# Mutating a nanobody against a DUF1036 domain-containing protein

The target is a DUF1036 domain-containing protein from *Nonomuraea fuscirosea*.

Target sequence: MTLWLANRTSSRVAAAITFADRSLCGGEGGDYHVRGWWNIDPGVRIQVDSRDLADVGRFWYSHGHSVTGETAPSGFQYACPPQRFDRCWLIWSSDGIPRFFKEHVVTGDDLTIDFTQAG

Starting nanobody, numbered sequentially rather than by an antibody scheme: QVQLQESGGGLVQPGGSLRLSCTASESISSFYYVGWYRQISGKERELVARIFIGDGRTDYSDSVKGRFTITRDNTKNTVYLQMNSLKRGDTAVYYCNAFWISDDRMRNIWGQGTQVTVSS

This is the structural model for those sequences.
Amino acid sequence: MTLWLANRTSSRVAAAITFADRSLCGGEGGDYHVRGWWNIDPGVRIQVDSRDLADVGRFWYSHGHSVTGETAPSGFQYACPPQRFDRCWLIWSSDGIPRFFKEHVVTGDDLTIDFTQAG
Amino acid sequence: QVQLQESGGGLVQPGGSLRLSCTASESISSFYYVGWYRQISGKERELVARIFIGDGRTDYSDSVKGRFTITRDNTKNTVYLQMNSLKRGDTAVYYCNAFWISDDRMRNIWGQGTQVTVSS
Repeated sequence: MTLWLANRTSSRVAAAITFADRSLCGGEGGDYHVRGWWNIDPGVRIQVDSRDLADVGRFWYSHGHSVTGETAPSGFQYACPPQRFDRCWLIWSSDGIPRFFKEHVVTGDDLTIDFTQAG
Repeated sequence: QVQLQESGGGLVQPGGSLRLSCTASESISSFYYVGWYRQISGKERELVARIFIGDGRTDYSDSVKGRFTITRDNTKNTVYLQMNSLKRGDTAVYYCNAFWISDDRMRNIWGQGTQVTVSS
């Protein structure tokens, strides 16, 4: 009933997640909450949200990168700072690094997002 | 389905100016933002400028601050990029992008791109 991130690459992955949050990010915040970073060693999976995903939202978005680049260089962009961040989607600065976020559709209460080798 | 049409690209000398237009097939009032990105040959697409439709706030990349100005005309469903003091390094294909959320889903669309070439 939770969200898992799994690193299926040979390098450490820095991951970020975007999800619906109208209570915190409604109006000019863009209805979506964006958080990073989770640093995930090769072959490891971690739980990043214990809520029933359908109660949060049907569409979840993920970003991952390693020293070899982004795992999915397409989709929606957010300018991510290099340090840990916890913001609303429409609140970012031009000095961040544009990072791509991939859409995932929740069809049940659980989701595992697999990061695979880029490219 | 919403569509974006760019225009205004072309060939210009260094120091010159161009004005790009991006016209949406529907009202832009439902968008969260409209922006211009560019792809310099051999590089990834990068943000140039964007305007938030709700409050008019703007973001610019550092490479264009002070030279480029993004504006909107909601009555014409059009966003403009005024490009002044153009440099050879501004040569790229420029793409319009609009972003919004509908039915709890992030959505965006891209135009087809317009070529800007700065050369003497």

Every structure and every change in binding described here is a computed prediction, with no measurement behind it.

## Variant 1: I101W and D104E

Both mutations fall in the nanobody's CDR3 loop. I101 rests against target Y32, while D104 forms a salt bridge with target R22 and a backbone hydrogen bond to target Y32.

The modelled interface deteriorates, so the starting design remains the running best. The variant cannot be placed reliably on the target, leaving its contacts unknown. Both side chains grow, and crowding is one possible cause.

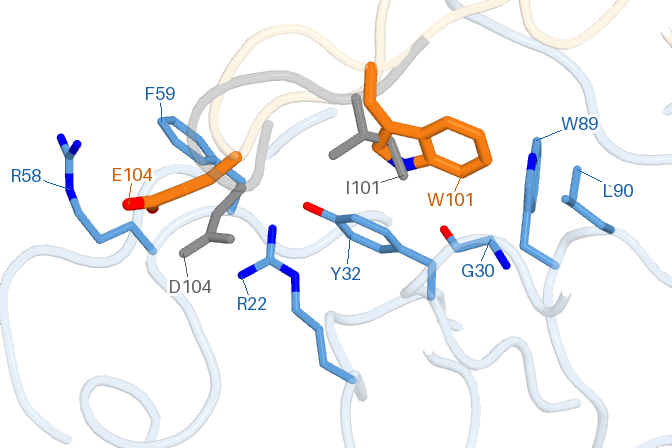
I101W and D104E, with old side chains in gray, new ones in orange and target residues, including R22 and Y32, in blue. These views use one predicted model apiece and draw its polar contacts as dashes; the discussion ignores those that don't recur across predictions.

## Variant 2: R57F and R105Y

Aromatic rings replace two arginines. R57, in CDR2, hydrogen-bonds to the backbone of target L90. R105, in CDR3, lies against target F59 and forms a salt bridge with target E103.

The pair is predicted to be very damaging and is dropped. No dependable binding geometry emerges. Tyrosine has no positive charge to offer target E103, which may matter, although R57F could share the responsibility.

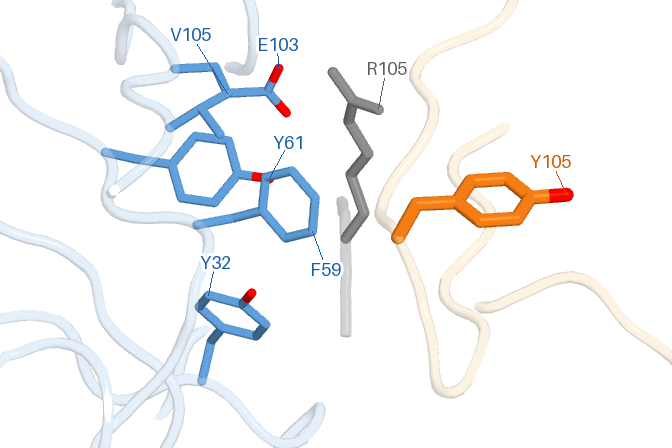
R105Y near target F59, Y61 and E103, with the variant laid onto the earlier design's pose.

## Variant 3: R57G and N108F

Binder R57, the partner of the target's L90 backbone, loses its side chain. In CDR3, N108, which touches target F76, becomes phenylalanine.

These mutations are predicted to be tolerated, with about the same result as before, and the running best is unchanged. G57 makes no lasting contact, while F108 covers target G75 and F76. Either both changes matter little, or the added packing offsets the lost hydrogen bond.

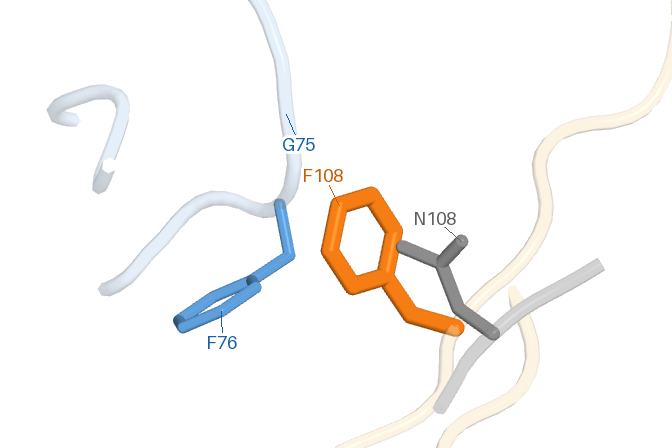
N108F beside target G75 and F76.

## Variant 4: D104E and R105F

These CDR3 neighbours each meet an opposite charge: D104 pairs with target R22, and R105 with target E103.

Changing them together is expected to hurt badly, and neither mutation is kept. The variant's position on the target is uncertain. Glutamate keeps its charge on a longer chain and phenylalanine has none, so disrupted charge pairing is a reasonable guess.

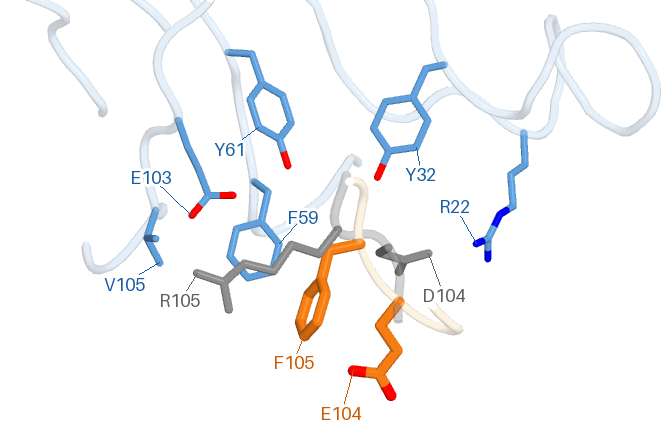
D104E and R105F among target R22, Y32, F59 and E103.

## Variant 5: R107Q and N108Q

Two residues late in CDR3 become glutamine. R107 only grazes target F76, whereas N108 packs against it.

The modelled interface improves greatly, and this variant becomes the running best, carrying both mutations forward. Q107 still hardly meets the target. Q108 stays against target F76 and adds a hydrogen bond to the backbone of target G75. An amide suits an exposed backbone, so this bond may contribute, but so may the removal of the charge at 107.

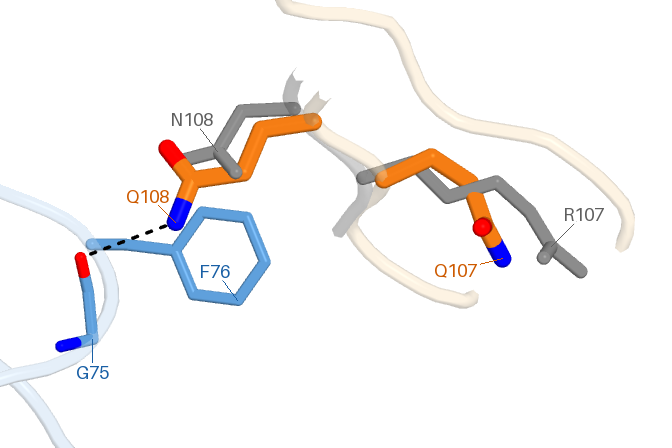
R107Q and N108Q next to target G75 and F76.

## Variant 6: F99A and Q108M

In CDR3, F99 lies on a hydrophobic patch formed by target F76, W89 and L90. Q108 touches target F76 and bonds to the target's G75 backbone.

The combination is predicted to be harmful and is set aside. A99 reaches only target W89, and M108 packs against target F76 and Q77 without the hydrogen bond. Contacts appear elsewhere, including a salt bridge from binder R57 to target E28, but they apparently fail to make up for these losses.

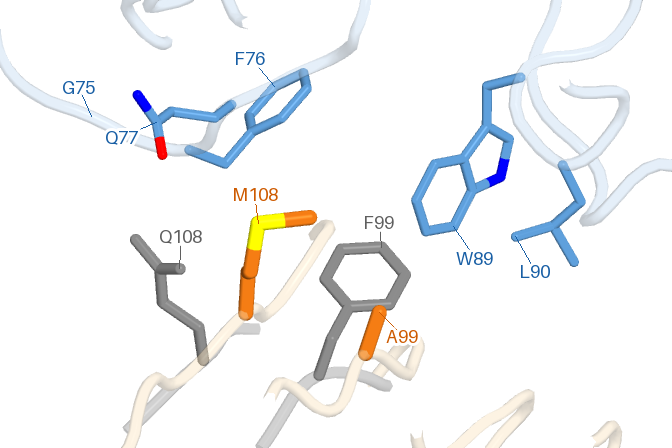
F99A and Q108M with target G75, F76, Q77, W89 and L90.

## Variant 7: Y32L and M106A

The binder's own Y32, in CDR1, touches target L90. M106, in CDR3, nestles among the target's aromatic Y32, Y61, F76 and W89, and its backbone hydrogen-bonds to that Y61.

With both side chains made smaller, the modelled interface deteriorates sharply, and the running best stands. There is no trustworthy structure to inspect. Alanine would probably leave the aromatic pocket underfilled, though its effect cannot be separated from that of Y32L.

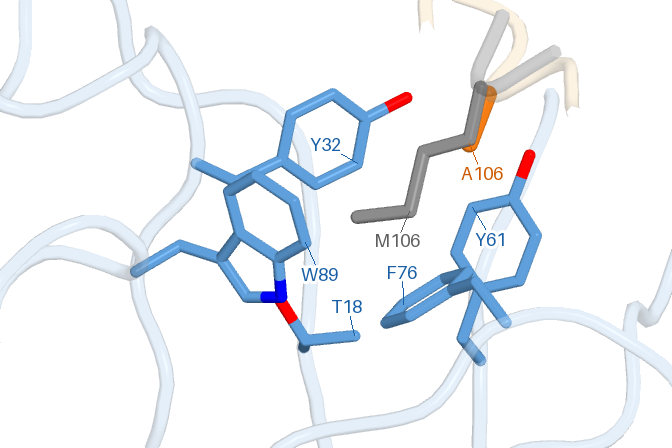
M106A amid target T18, Y32, Y61, F76 and W89.

## Variant 8: D103S and M106I

D103, in CDR3, merely brushes target F59. Binder M106, in the target's aromatic pocket, is exchanged for a branched residue of similar size.

This is expected to hurt considerably, so the variant is discarded. S103 remains peripheral, and I106 keeps methionine's partners. Binder S61 gains contact with target W92, while binder Q108 loses its bond to target G75. Branching near the backbone may shift the loop, but the contacts alone do not explain so large a decline.

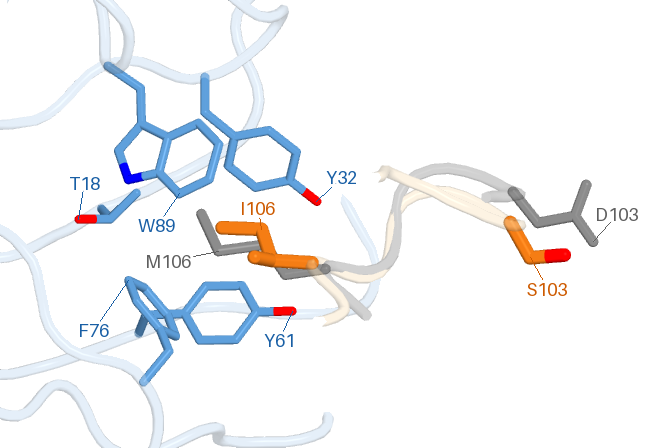
D103S and M106I, shown with target Y32, Y61, F76 and W89.

## Variant 9: R50K and R105V

R50, in CDR2, leans on target W92. Binder R105 runs alongside target F59 and pairs with target E103.

The two mutations are predicted to be severely damaging and are not retained. The modelling does not settle on a binding arrangement. Lysine preserves the charge at 50 but lacks arginine's flat end group, and valine is short and neutral, so either site could suffer.

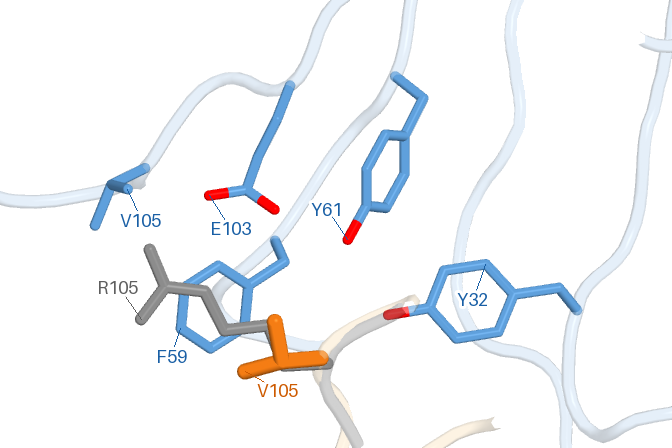
R105V near target F59, Y61 and E103.

## Variant 10: R57K and F99L

Both substitutions are conservative. Binder R57 bonds to the backbone of target L90, and binder F99 spans target F76, W89 and L90.

The modelled interface deteriorates markedly, leaving the running best in place. K57 has no stable partner, and L99 touches target F76 and W89 but no longer L90. Both positions thus let go of the same target residue, which plausibly loosens the hold on its loop.

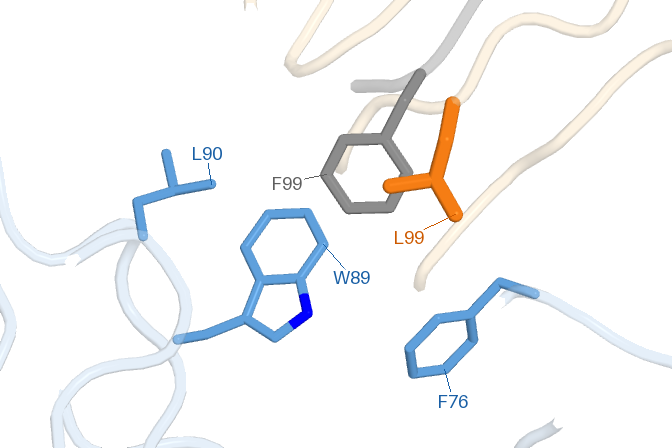
F99L facing target F76, W89 and L90.

## Variant 11: M106P and Q108N

Binder M106 fills the aromatic pocket and bonds through its backbone to target Y61. Binder Q108, which contacts target G75 and F76, returns to the original asparagine.

Together they are predicted to be very harmful, and neither goes forward. The complex is too uncertain for contacts to be assigned. Proline lacks a backbone NH and restricts loop shape, so it may disrupt the pairing with target Y61. The reversion could add its own cost.

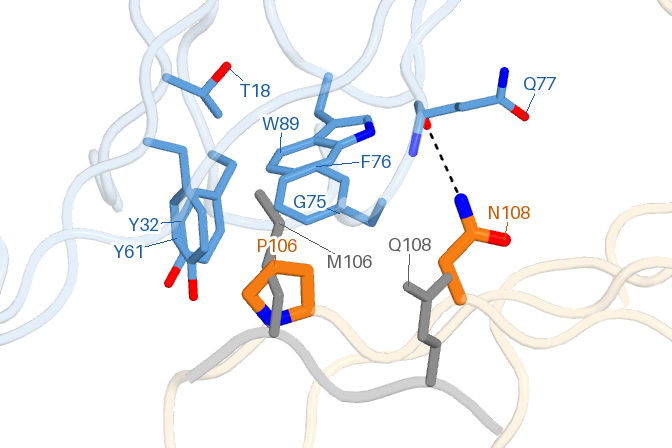
M106P and Q108N with target residues including Y61, G75, F76 and W89.

## Variant 12: D59N and D104R

Two negative charges leave the binder. D59, in CDR2, sits against target W92, and D104 forms the salt bridge with target R22.

The change is expected to hurt and is not adopted. N59 loses regular contact with the target. R104 keeps the backbone hydrogen bond to target Y32 but brings a positive charge close to target R22. Repulsion in place of attraction is a likely contributor.

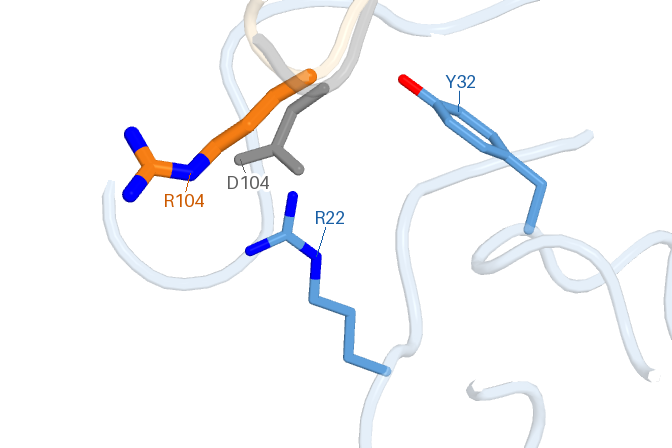
D104R beside target R22 and Y32.

## Variant 13: R57T and F99Y

Threonine replaces binder R57, which reaches the target's L90 backbone. Binder F99, on the hydrophobic patch, gains a hydroxyl group.

This variant is predicted to be damaging, so the running best stays. T57 makes no consistent contact, while Y99 still meets target F76, W89 and L90. The cost could come from the missing hydrogen bond or from placing a polar group in nonpolar surroundings.

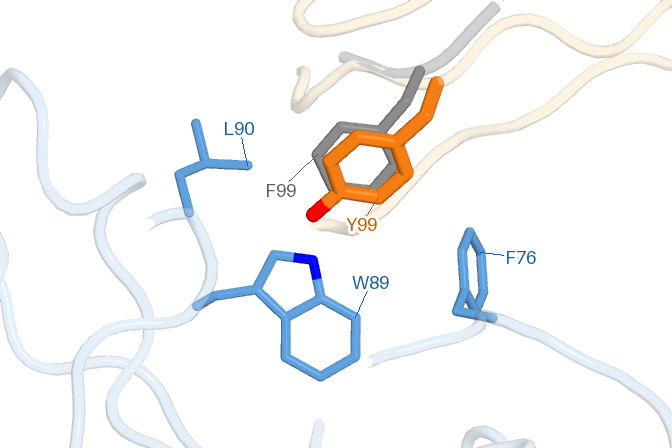
F99Y against target F76, W89 and L90.

## Variant 14: I101F and Q108N

Binder I101, which contacts target Y32, becomes aromatic. Binder Q108, beside target G75 and F76, is shortened by one carbon.

The modelled interface deteriorates substantially, and both mutations are dropped. F101 touches target G30 as well as Y32, and N108 keeps the packing on target F76 and even the bond to target G75. The contacts do not explain this result, and they show that the G75 bond alone is no guarantee of a favorable prediction.

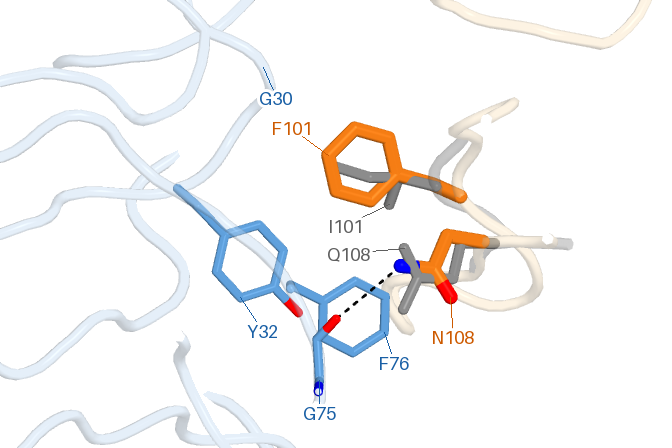
I101F and Q108N with target G30, Y32, G75 and F76.

## Variant 15: R50K and R105N

Lysine again replaces binder R50 next to target W92. This time binder R105, the partner of target F59 and E103, becomes a small polar residue.

The pair is expected to hurt a great deal and is rejected. No reliable placement is found. Aromatic, aliphatic and polar replacements at 105 have now fared alike, suggesting that arginine's charge and reach matter, although each came with a second mutation.

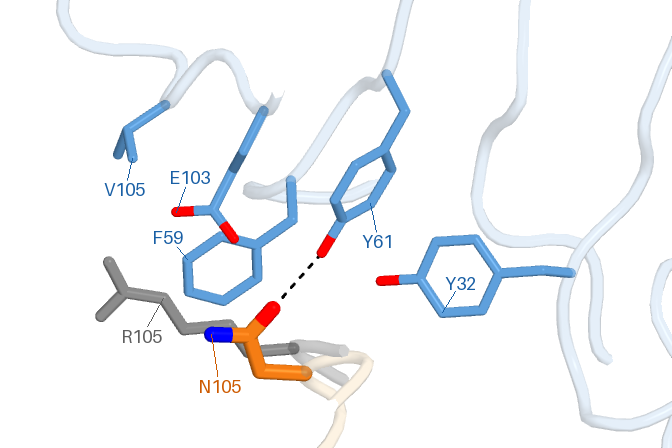
R105N close to target F59, Y61 and E103.

## Variant 16: F99L and M106I

Both CDR3 positions stay hydrophobic. F99 covers target F76, W89 and L90, and M106 occupies the adjoining aromatic pocket.

Combining these mutations is predicted to be highly damaging, and the running best is unchanged. L99 holds on to target W89 alone, while I106 retains the pocket contacts and the backbone bond to target Y61. This surface seems to need particular shapes as well as hydrophobicity.

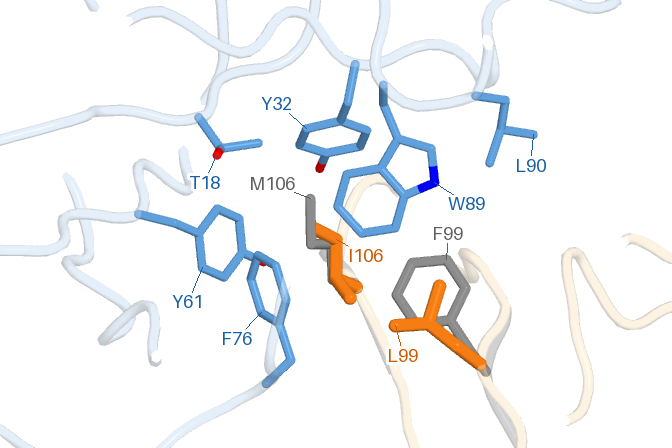
F99L and M106I among target Y32, Y61, F76, W89 and L90.

## Variant 17: Y32W and I53S

Binder Y32, in CDR1, rests on target L90. I53, in CDR2, has no persistent contact with the target.

The pair is predicted to be advantageous, and both mutations join the running best. W32 touches target G30 as well as L90, while S53 stays out of the interface. At target W92, binder S61 gains contact and binder R50 loses it. The broader indole ring may bridge the two target loops better, though an indirect effect of I53S is also possible.

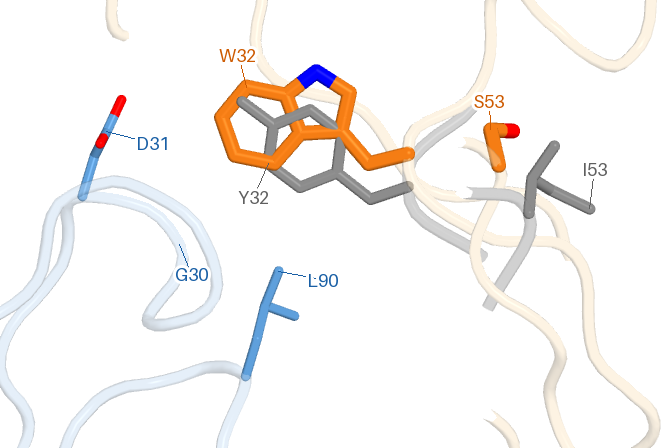
Y32W and I53S, shown with target G30, D31 and L90.

## Variant 18: F52A and Q108H

F52, in CDR2, packs against target L90. Binder Q108 lies on target F76 and hydrogen-bonds to the backbone of target G75.

Against the new running best, the modelled interface deteriorates steeply, so neither mutation is kept. A52 only skims target W92, and H108 touches target F76 without the hydrogen bond. Binder R50 regains target W92 as binder S61 loses it. Reduced cover over target L90 and the missing bond may both contribute.

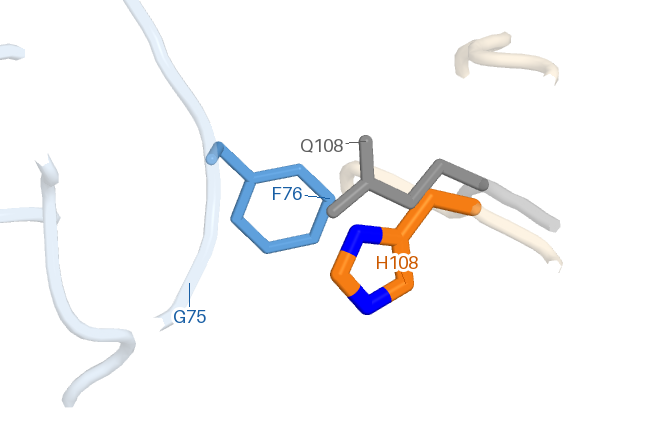
Q108H alongside target G75 and F76.

## The final design and what this target wants

The best design overall is variant 17, which carries Y32W, I53S, R107Q and N108Q. Its predicted binding is far better than that of the starting nanobody, and its interface is modelled with moderate confidence.

Final sequence: QVQLQESGGGLVQPGGSLRLSCTASESISSFWYVGWYRQISGKERELVARIFSGDGRTDYSDSVKGRFTITRDNTKNTVYLQMNSLKRGDTAVYYCNAFWISDDRMQQIWGQGTQVTVSS

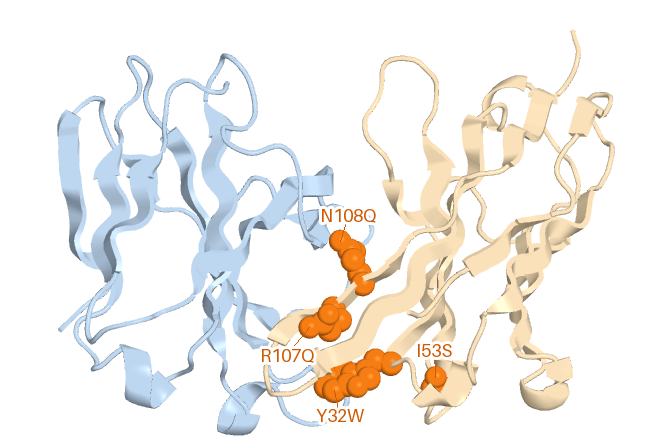
The whole final complex, with the target in pale blue, the binder in pale orange and the side chains that differ from the start as orange spheres.

Because the mutations came in pairs, preferences at single positions are inferences. The predictions favor a CDR3 that fits the target's aromatic surface closely: phenylalanine at 99 over target F76, W89 and L90, flexible methionine at 106 in the pocket beside it, and isoleucine at 101 against target Y32. They also favor complementary charges, with binder D104 opposite target R22 and binder R105 opposite target E103. Glutamines at 107 and 108 are favored together, the latter bonding to the target's G75 backbone.

Outside CDR3, the favored design surrounds target L90 with the binder's aromatic W32, Y33 and F52, while binder R50 and R57 hydrogen-bond to that leucine's backbone.

The predictions argue against removing the charge at binder position 105, lengthening or reversing the acid at 104, and putting large rings at 101. They likewise disfavor smaller residues at 52 or 99, a hydroxyl at 99, and alanine, isoleucine or proline at 106. Even conservative substitutions in this core call for caution, since a variant can keep nearly the same contacts and still be predicted to bind much less well.